# Side-chain edits in a nanobody against an HTH hxlR-type protein

The target was a bacterial HTH hxlR-type domain-containing protein.

Target sequence: MLSRVGDKWSVFVIMMLGDGPKRFNELKRMINGISQRMLTLTLRGLERDGLVTRTIFPTIPPRVDYELTDLGRGLSRPVEALGKWAMEHLAQIEAARTRFDKRGEN

Starting nanobody, numbered sequentially along the chain: DVQLVESGGGLVQPGGSLRLSCAASESLAKYKIMAWYRQGPGEQRELVAVILSFGLANYADSVKGRFTISRDNAKNMVYLLMSNLRPEDTAVYYCNRVGYEPWGQGTQVTVSS

The predicted pose of the binder on its target:
């Protein structure tokens, strides 16, 4: 479980499902830099863990939606809190990174 | 239901800049993901950018590096700063929640000399 919340792609998928169901290609466009293969693996892992459910609607062609389960919604709160903290402190983190990199330069 | 009003479009020369605004009728803080879409002549509406409530943003490849989405939850505003505009950016631009069916009237952006 903790390895799941440490997985960047799983975190992004959970966040992008936070306000309702999405299709595969919607998620792929919403998540910068994710490959189709990586998104497929990530969604399968989240589904296996009971955090995401996959719903097939009998349309032509069939529509497939991904959605957080109740367990997944419970996890999305702490995940979003981590994301919020990271964004709020990004400048401070970047400044610290710069100081460290200057000490290790040559 | 939240009402979203787009504004700030206009006629601009290639290489120019525009800032689009999206005013919400109620607090945006409860909407986790906001987005800008666009629809060119004879084209389907496409996602341009998304932004989460805490500021994380992602962009379509066609606008990455040129457009910046932002949101001001205190003012109930979403913005799209468009730079280095090209004729291909000509479209009606829409602000919306991702996956929400009702659309506003949009704001027209026309890029031509």
């Amino acid at each position: 479980m903790l390895s799941r919340v440490g997985d960047k792609w799983s975190v992004f998928v959970i966040m992008m499902l936070g306000d309702g169901p999405k299709r595969f290609n919607e998620l792929k466009r919403m998540i910068n830099g994710i490959s189709q293969r990586m998104l497929t693996l990530t969604l399968r892992g989240l589904e296996r863990d009971g955090l995401v459910t996959r719903t097939i609607f009998p349309t032509i062609p069939p529509r497939v939606d991904y959605e957080l389960t109740d367990l997944g919604r419970g996890l999305s709160r702490p995940v979003e809190a981590l994301g919020k903290w990271a964004m709020e402190h990004l400048a401070q983190i970047e400044a610290a990174r710069t100081r460290f990199d200057k000490r290790g330069e040559n | 239901d939240v009402q979203l009003v787009e504004s700030g479009g206009g006629l601009v020369q290639p290489g120019g800049s525009l800032r689009l605004s999206c005013a919400a009728s109620e607090s945006l803080a409860k909407y986790k993901i906001m987005a800008w879409y666009r629809q060119g002549p004879g084209e389907q509406r496409e996602l341009v950018a998304v932004i989460l409530s805490f500021g994380l943003a992602n962009y379509a490849d066609s606008v990455k590096g040129r457009f910046t989405i932002s949101r001001d939850n205190a003012k109930n505003m979403v913005y799209l700063l468009m730079s280095n505009l090209r004729p291909e950016d000509t479209a009606v631009y829409y602000c919306n929640r991702v996956g929400y069916e009702p659309w506003g009237q949009g704001t027209q952006v026309t890029v031509s000399s």

All structures were predicted, and every effect on binding was inferred from those models rather than measured.

## CDR1 and the CDR2 contact surface

The first trial introduced A29S in CDR1, and the binder plausibly bound about as well as before. Neither alanine nor serine made a steady contact with the target, so the added hydroxyl had no evident partner there. The starting design remained the baseline, the best design so far against which each edit was judged.

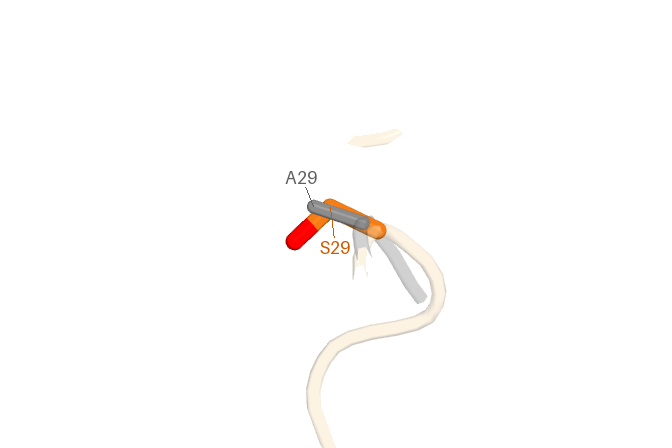
A29S, with no target residue near enough to draw; close-ups show the old side chain in gray, the new in orange and target residues in blue. The close-ups each come from a single predicted structure, whose polar contacts are dashed; a bond that most other predictions lack is treated as absent in the text.

With N58I introduced in CDR2, predicted affinity fell. The asparagine had formed a hydrogen bond to the backbone of target M30, whereas isoleucine lay against target F12 and M16. An aliphatic side chain cannot make that bond, and the new hydrophobic contact apparently did not repay its loss. The edit was dropped.

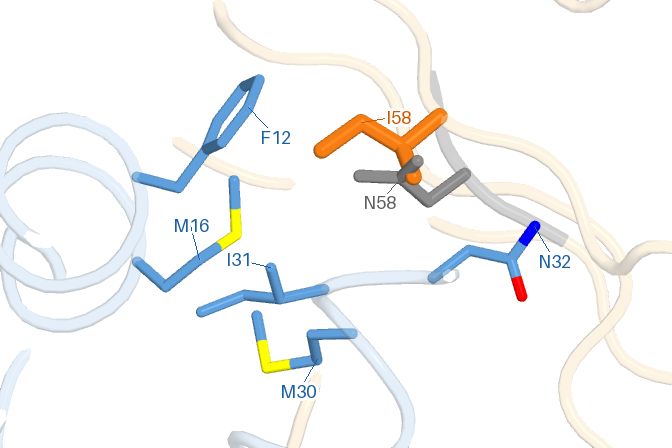
N58I beside target F12, M16, M30, I31 and N32.

Judged against the baseline, the N58Y variant had a far looser predicted hold on the target. No reliable pose emerged, so its contacts could not be read. A rigid aromatic ring may have been too bulky for the place where the small amide had reached the target backbone. N58 stayed in the baseline.

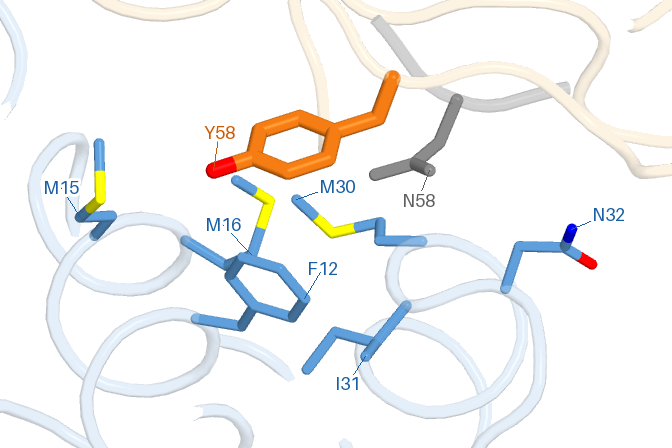
N58Y with target F12, M15, M16, M30, I31 and N32.

As a result of F54Y, also in CDR2, computed affinity decreased. The phenylalanine had rested on a helical surface formed by target M15, G83, K84 and M87, while the tyrosine variant could not be placed with confidence. The added hydroxyl may have been difficult to accommodate on this largely nonpolar patch, and the edit was discarded.

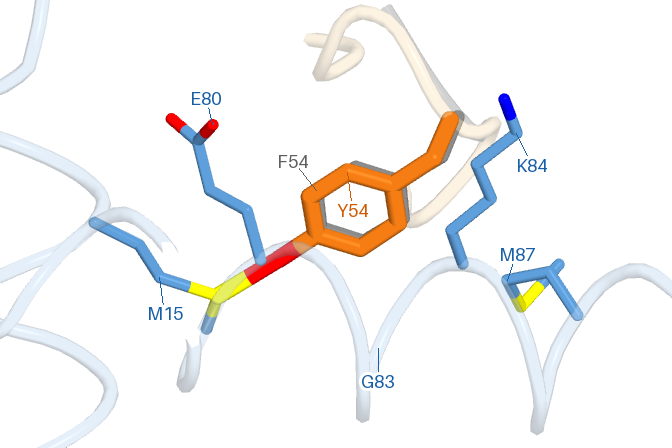
F54Y alongside target M15, E80, G83, K84 and M87.

For N58Q, predicted binding was higher. Glutamine exchanged the hydrogen bond to the backbone of target M30 for one to the backbone of target N32, in a loop, and also packed against target F12 and M16. One extra methylene seems to have let it combine the packing seen with isoleucine and the polar anchoring seen with asparagine, without the bulk of tyrosine. This variant became the baseline.

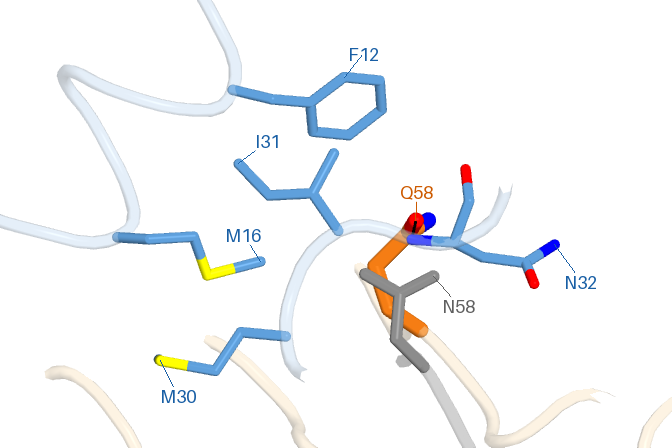
N58Q among target F12, M16, M30, I31 and N32.

With F54I in place, the binder plausibly bound much as the baseline did. Phenylalanine had touched target M15, E80, G83, K84 and M87 in that model, and isoleucine retained only G83 and K84. The contacts do not explain why so reduced a footprint cost so little. Together with the tyrosine result, this suggested that nonpolar character mattered more here than aromaticity. F54 was retained.

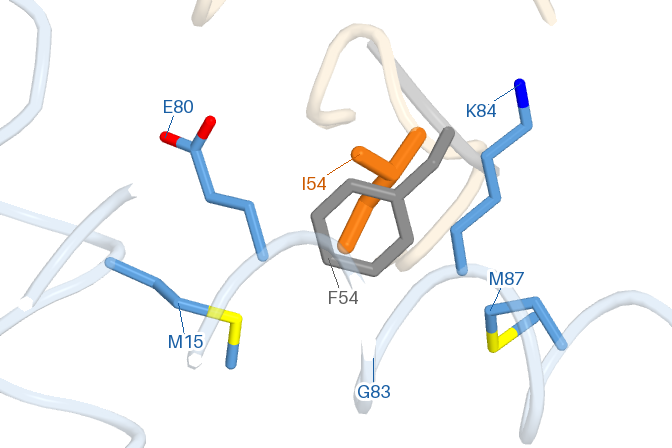
F54I next to target M15, E80, G83, K84 and M87.

## CDR3 and the flanks of CDR2

When G99S was introduced in CDR3, modelled affinity rose. Glycine had only grazed target E26, a helical residue, whereas serine formed a hydrogen bond to it. A small hydroxyl donor is a natural partner for a carboxylate, and this bond probably accounted for the gain, although binder L56 lost its contact with target F12. G99S was carried forward with N58Q.

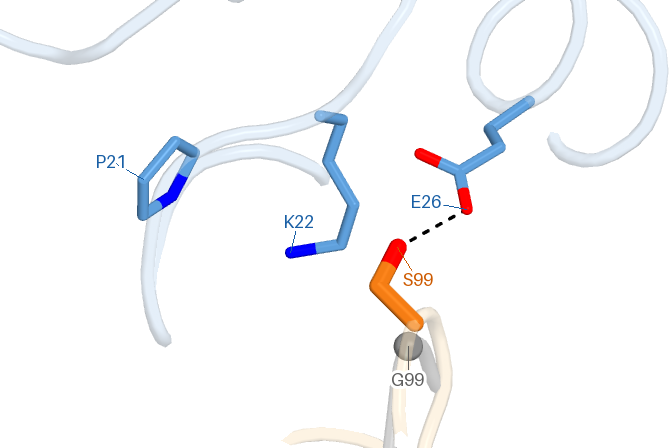
G99S near target P21, K22 and E26.

Relative to this baseline, the predicted hold of the Y59R variant was neither firmer nor looser. Tyrosine, in CDR2, had made only marginal contact with target N32. With arginine, the backbone at this position formed a hydrogen bond to N32, and binder L56 regained target F12. The bond did not use the new charged group, and the added contacts brought no clear benefit, so the edit was not kept.

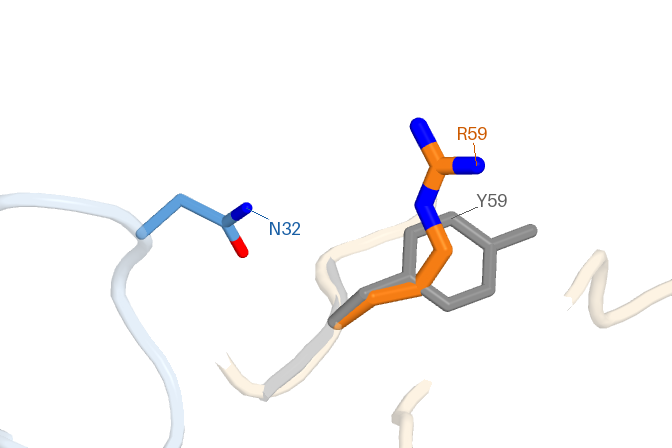
Y59R and target N32.

## CDR1 and CDR2 along the target helices

The CDR1 edit I33V caused a large decrease in predicted affinity. Isoleucine had spanned target M16, D19 and M30. Valine, one carbon smaller, packed only against M16, although its backbone formed a hydrogen bond to D19.

Elsewhere, the backbone of binder K32 also bonded to target D19, binder S53 bonded to target E80, and binder F54 replaced L56 against target M15. These new contacts evidently did not compensate, which suggested that a close fit between target M16 and M30 was more valuable. I33 was retained.

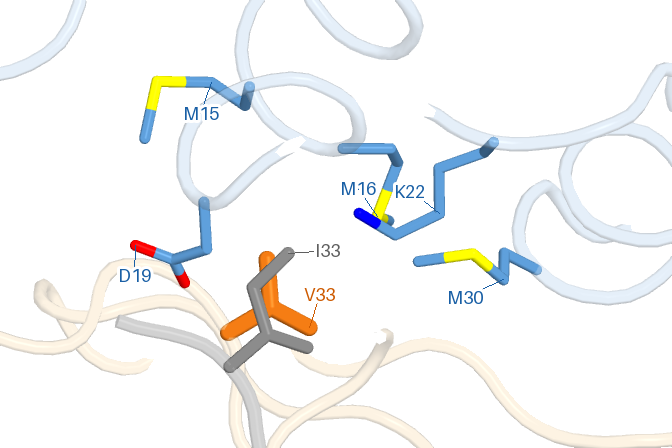
I33V with target M15, M16, D19, K22 and M30.

For S53W in CDR2, computed binding was higher. Serine had no steady target contact in the baseline, while tryptophan lay against target E80 and K84 and formed a hydrogen bond to E80. An indole can cover the aliphatic stems of charged side chains while offering its NH to an acceptor, a combination that appeared to suit this helix. S53W joined N58Q and G99S in the baseline.

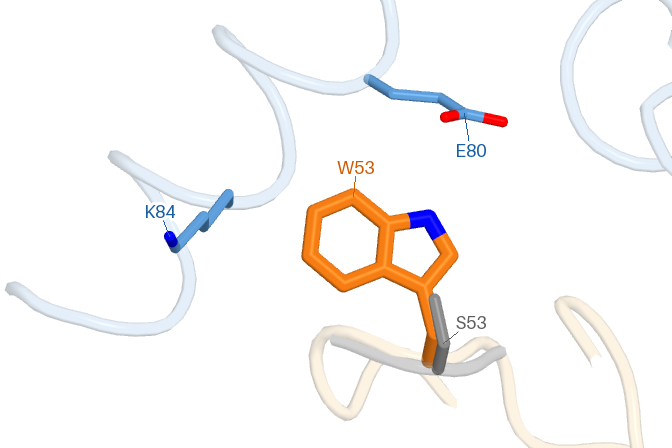
S53W beside target E80 and K84.

With L56F in CDR2, the binder plausibly bound about equally well. Leucine had contacted target F12, M15 and M87. Phenylalanine kept the first two and traded M87 for M16, while binder Q58 lost its contact with target F12. The larger ring seemed to redistribute the hydrophobic packing without improving it, and the baseline was unchanged.

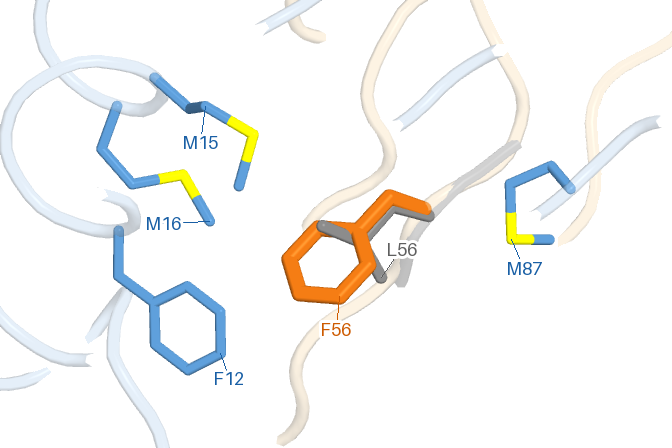
L56F among target F12, M15, M16 and M87.

After L52F, another CDR2 edit, predicted affinity fell sharply. Both leucine and phenylalanine contacted target M15 and M16, but the surrounding interface changed. Binder K32 lost its packing against target G18, binder I33 against target M30, and binder framework residue L47 against target R29. The only gain was a hydrogen bond from the I33 backbone to target D19. The ring probably acted as a wedge in a space sized for leucine, and the edit was rejected.

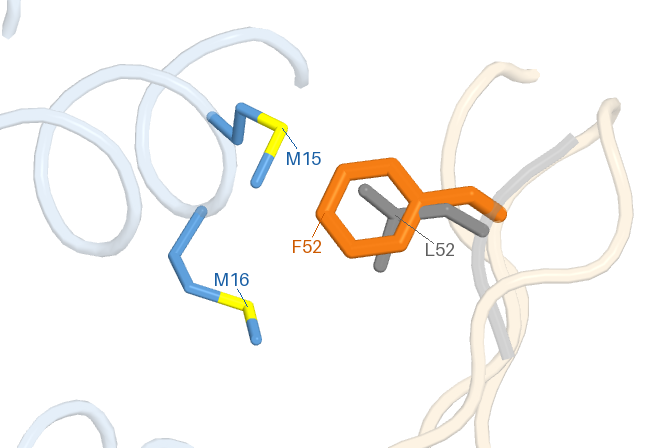
L52F against target M15 and M16.

Compared with the baseline, the I33W variant had a much looser modelled hold. It yielded no dependable complex, leaving the fate of the contacts with target M16, D19 and M30 unknown. Since both valine and tryptophan fared badly, the site appeared to have a narrow tolerance for size, and isoleucine stayed.

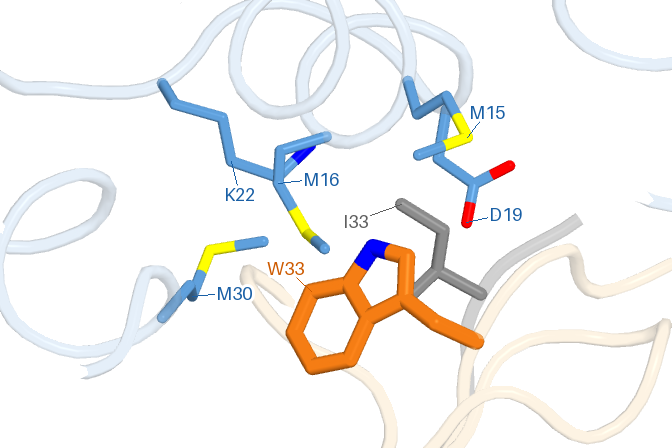
I33W near target M15, M16, D19, K22 and M30.

As a result of L56T, expected affinity decreased greatly. Leucine had joined target F12, M15 and M87 in a hydrophobic cluster, but the pose of the threonine variant was too uncertain to interpret. Threonine is shorter, polar and branched at the β-carbon, and this trial alone could not separate those properties. The edit was set aside.

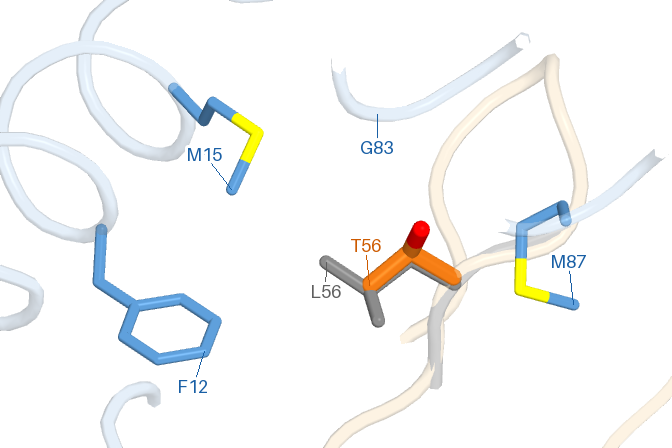
L56T with target F12, M15, G83 and M87.

## CDR3 and the hydrophobic face of CDR2

For S99T, predicted binding was lower. Threonine preserved the hydroxyl but only brushed target E26, and the hydrogen bond made by serine was lost. The extra methyl may have disfavored the orientation needed for bonding. Glycine and threonine both lacked this bond and both fared worse than serine, which remained in the baseline.

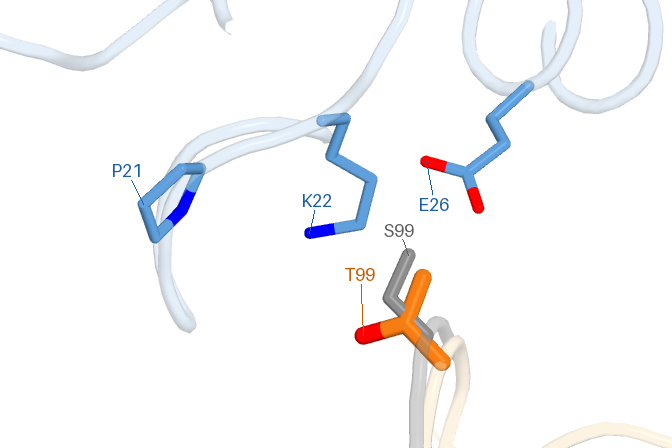
S99T alongside target P21, K22 and E26.

With L52E in place, the binder plausibly bound far worse, and no trustworthy pose was obtained. Putting a carboxylate where leucine had met target M15 and M16 would probably strip it of water without supplying a countercharge. Taken with L52F, the result pointed to a need for both nonpolar character and moderate size. L52 was kept.

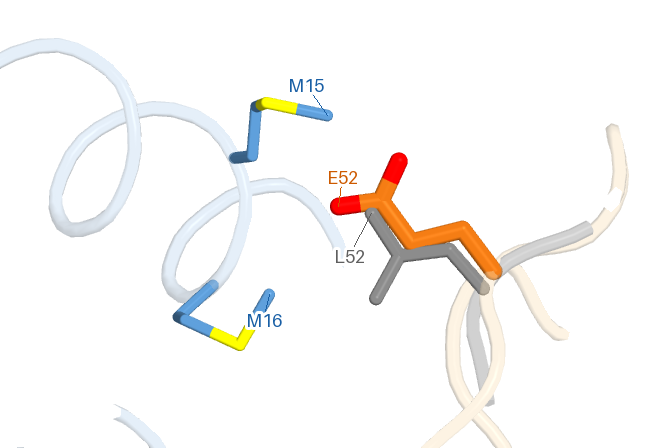
L52E next to target M15 and M16.

When L56I was introduced, computed affinity fell. Of the three target residues that leucine had contacted, F12, M15 and M87, isoleucine kept only M87. Binder W53 also lost its hydrogen bond to target E80, and binder F54 lost contact with target M87. Because the two residues are isomers, shape was the likely cause, with branching closer to the backbone limiting the reach toward F12. The edit was not adopted.

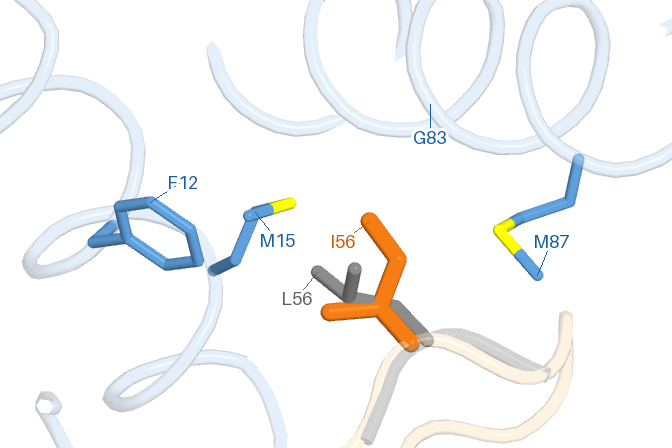
L56I beside target F12, M15, G83 and M87.

Against the baseline, the predicted hold of the CDR3 variant V98Y was far looser. Valine had fitted against target K22 and M30, whereas the tyrosine variant had no convincing placement. Crowding by the much larger ring was a reasonable but unconfirmed explanation, and V98 was retained.

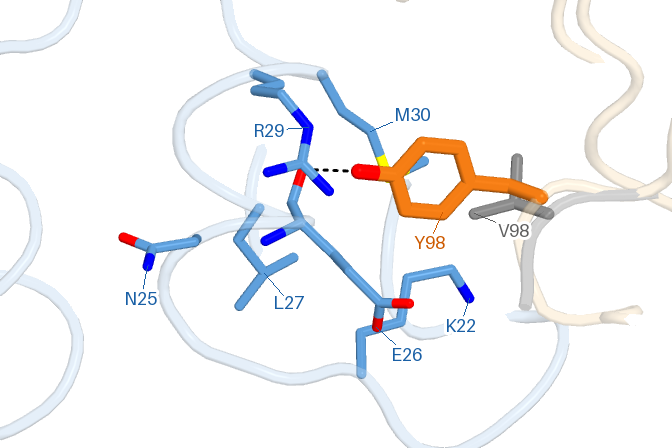
V98Y among target K22, N25, E26, L27, R29 and M30.

L56V produced a large decrease in predicted affinity and was discarded. Valine touched target M15, G83 and M87 but not F12. Binder K32 lost its salt bridge to target E80 and shifted its packing from target G18 to D19, while binder W53 gained target G18 and lost K84.

The short side chain thus seemed to unsettle the wider interface. All three β-branched residues tried at position 56 fared worse than leucine, whereas phenylalanine, which still reached target F12, was tolerated.

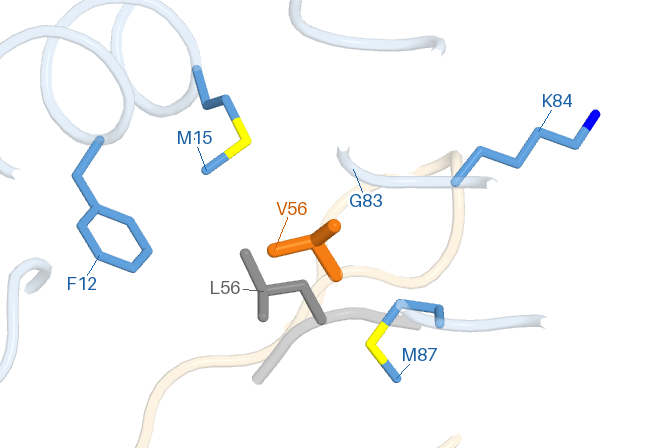
L56V near target F12, M15, G83, K84 and M87.

## The resulting interface

The best design overall carried S53W, N58Q and G99S. It was predicted to bind far better than the starting nanobody, and its interface was modelled with confidence.

Final sequence: DVQLVESGGGLVQPGGSLRLSCAASESLAKYKIMAWYRQGPGEQRELVAVILWFGLAQYADSVKGRFTISRDNAKNMVYLLMSNLRPEDTAVYYCNRVSYEPWGQGTQVTVSS

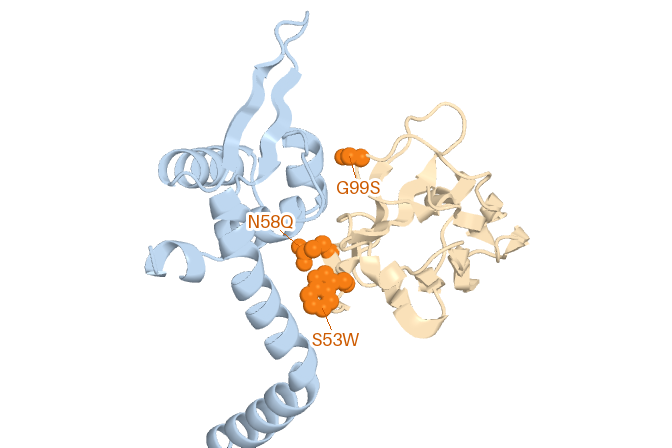
The whole final complex, with the target in pale blue, the binder in pale orange and side chains that differ from the start as orange spheres.

The predictions favored a closely fitted hydrophobic center over target F12, M15, M16, M30 and M87. On the binder, this meant isoleucine at 33, leucine at 52, and leucine or phenylalanine at 56. Position 54 accepted phenylalanine or isoleucine against target G83 and K84, and valine was preferred to tyrosine at 98, beside target K22 and M30. Binder L47 and V50 also packed against target M30, and binder K32 formed a salt bridge to target E80, although these three positions were not varied.

Around that center, the models favored side chains with the reach and geometry to make a hydrogen bond. Tryptophan at binder position 53 bonded to target E80 and glutamine at 58 to the backbone of target N32, each adding packing as well, while serine at 99 bonded to target E26.

The predictions argued against the aromatic replacements tried at binder positions 33, 52, 58 and 98, valine at 33, a negative charge at 52 and a hydroxyl on the ring at 54. They also disfavored β-branching at 56, 58 and 99. Even conservative edits could be costly in these models, which suggests that the target discriminates by side-chain shape as well as by chemistry.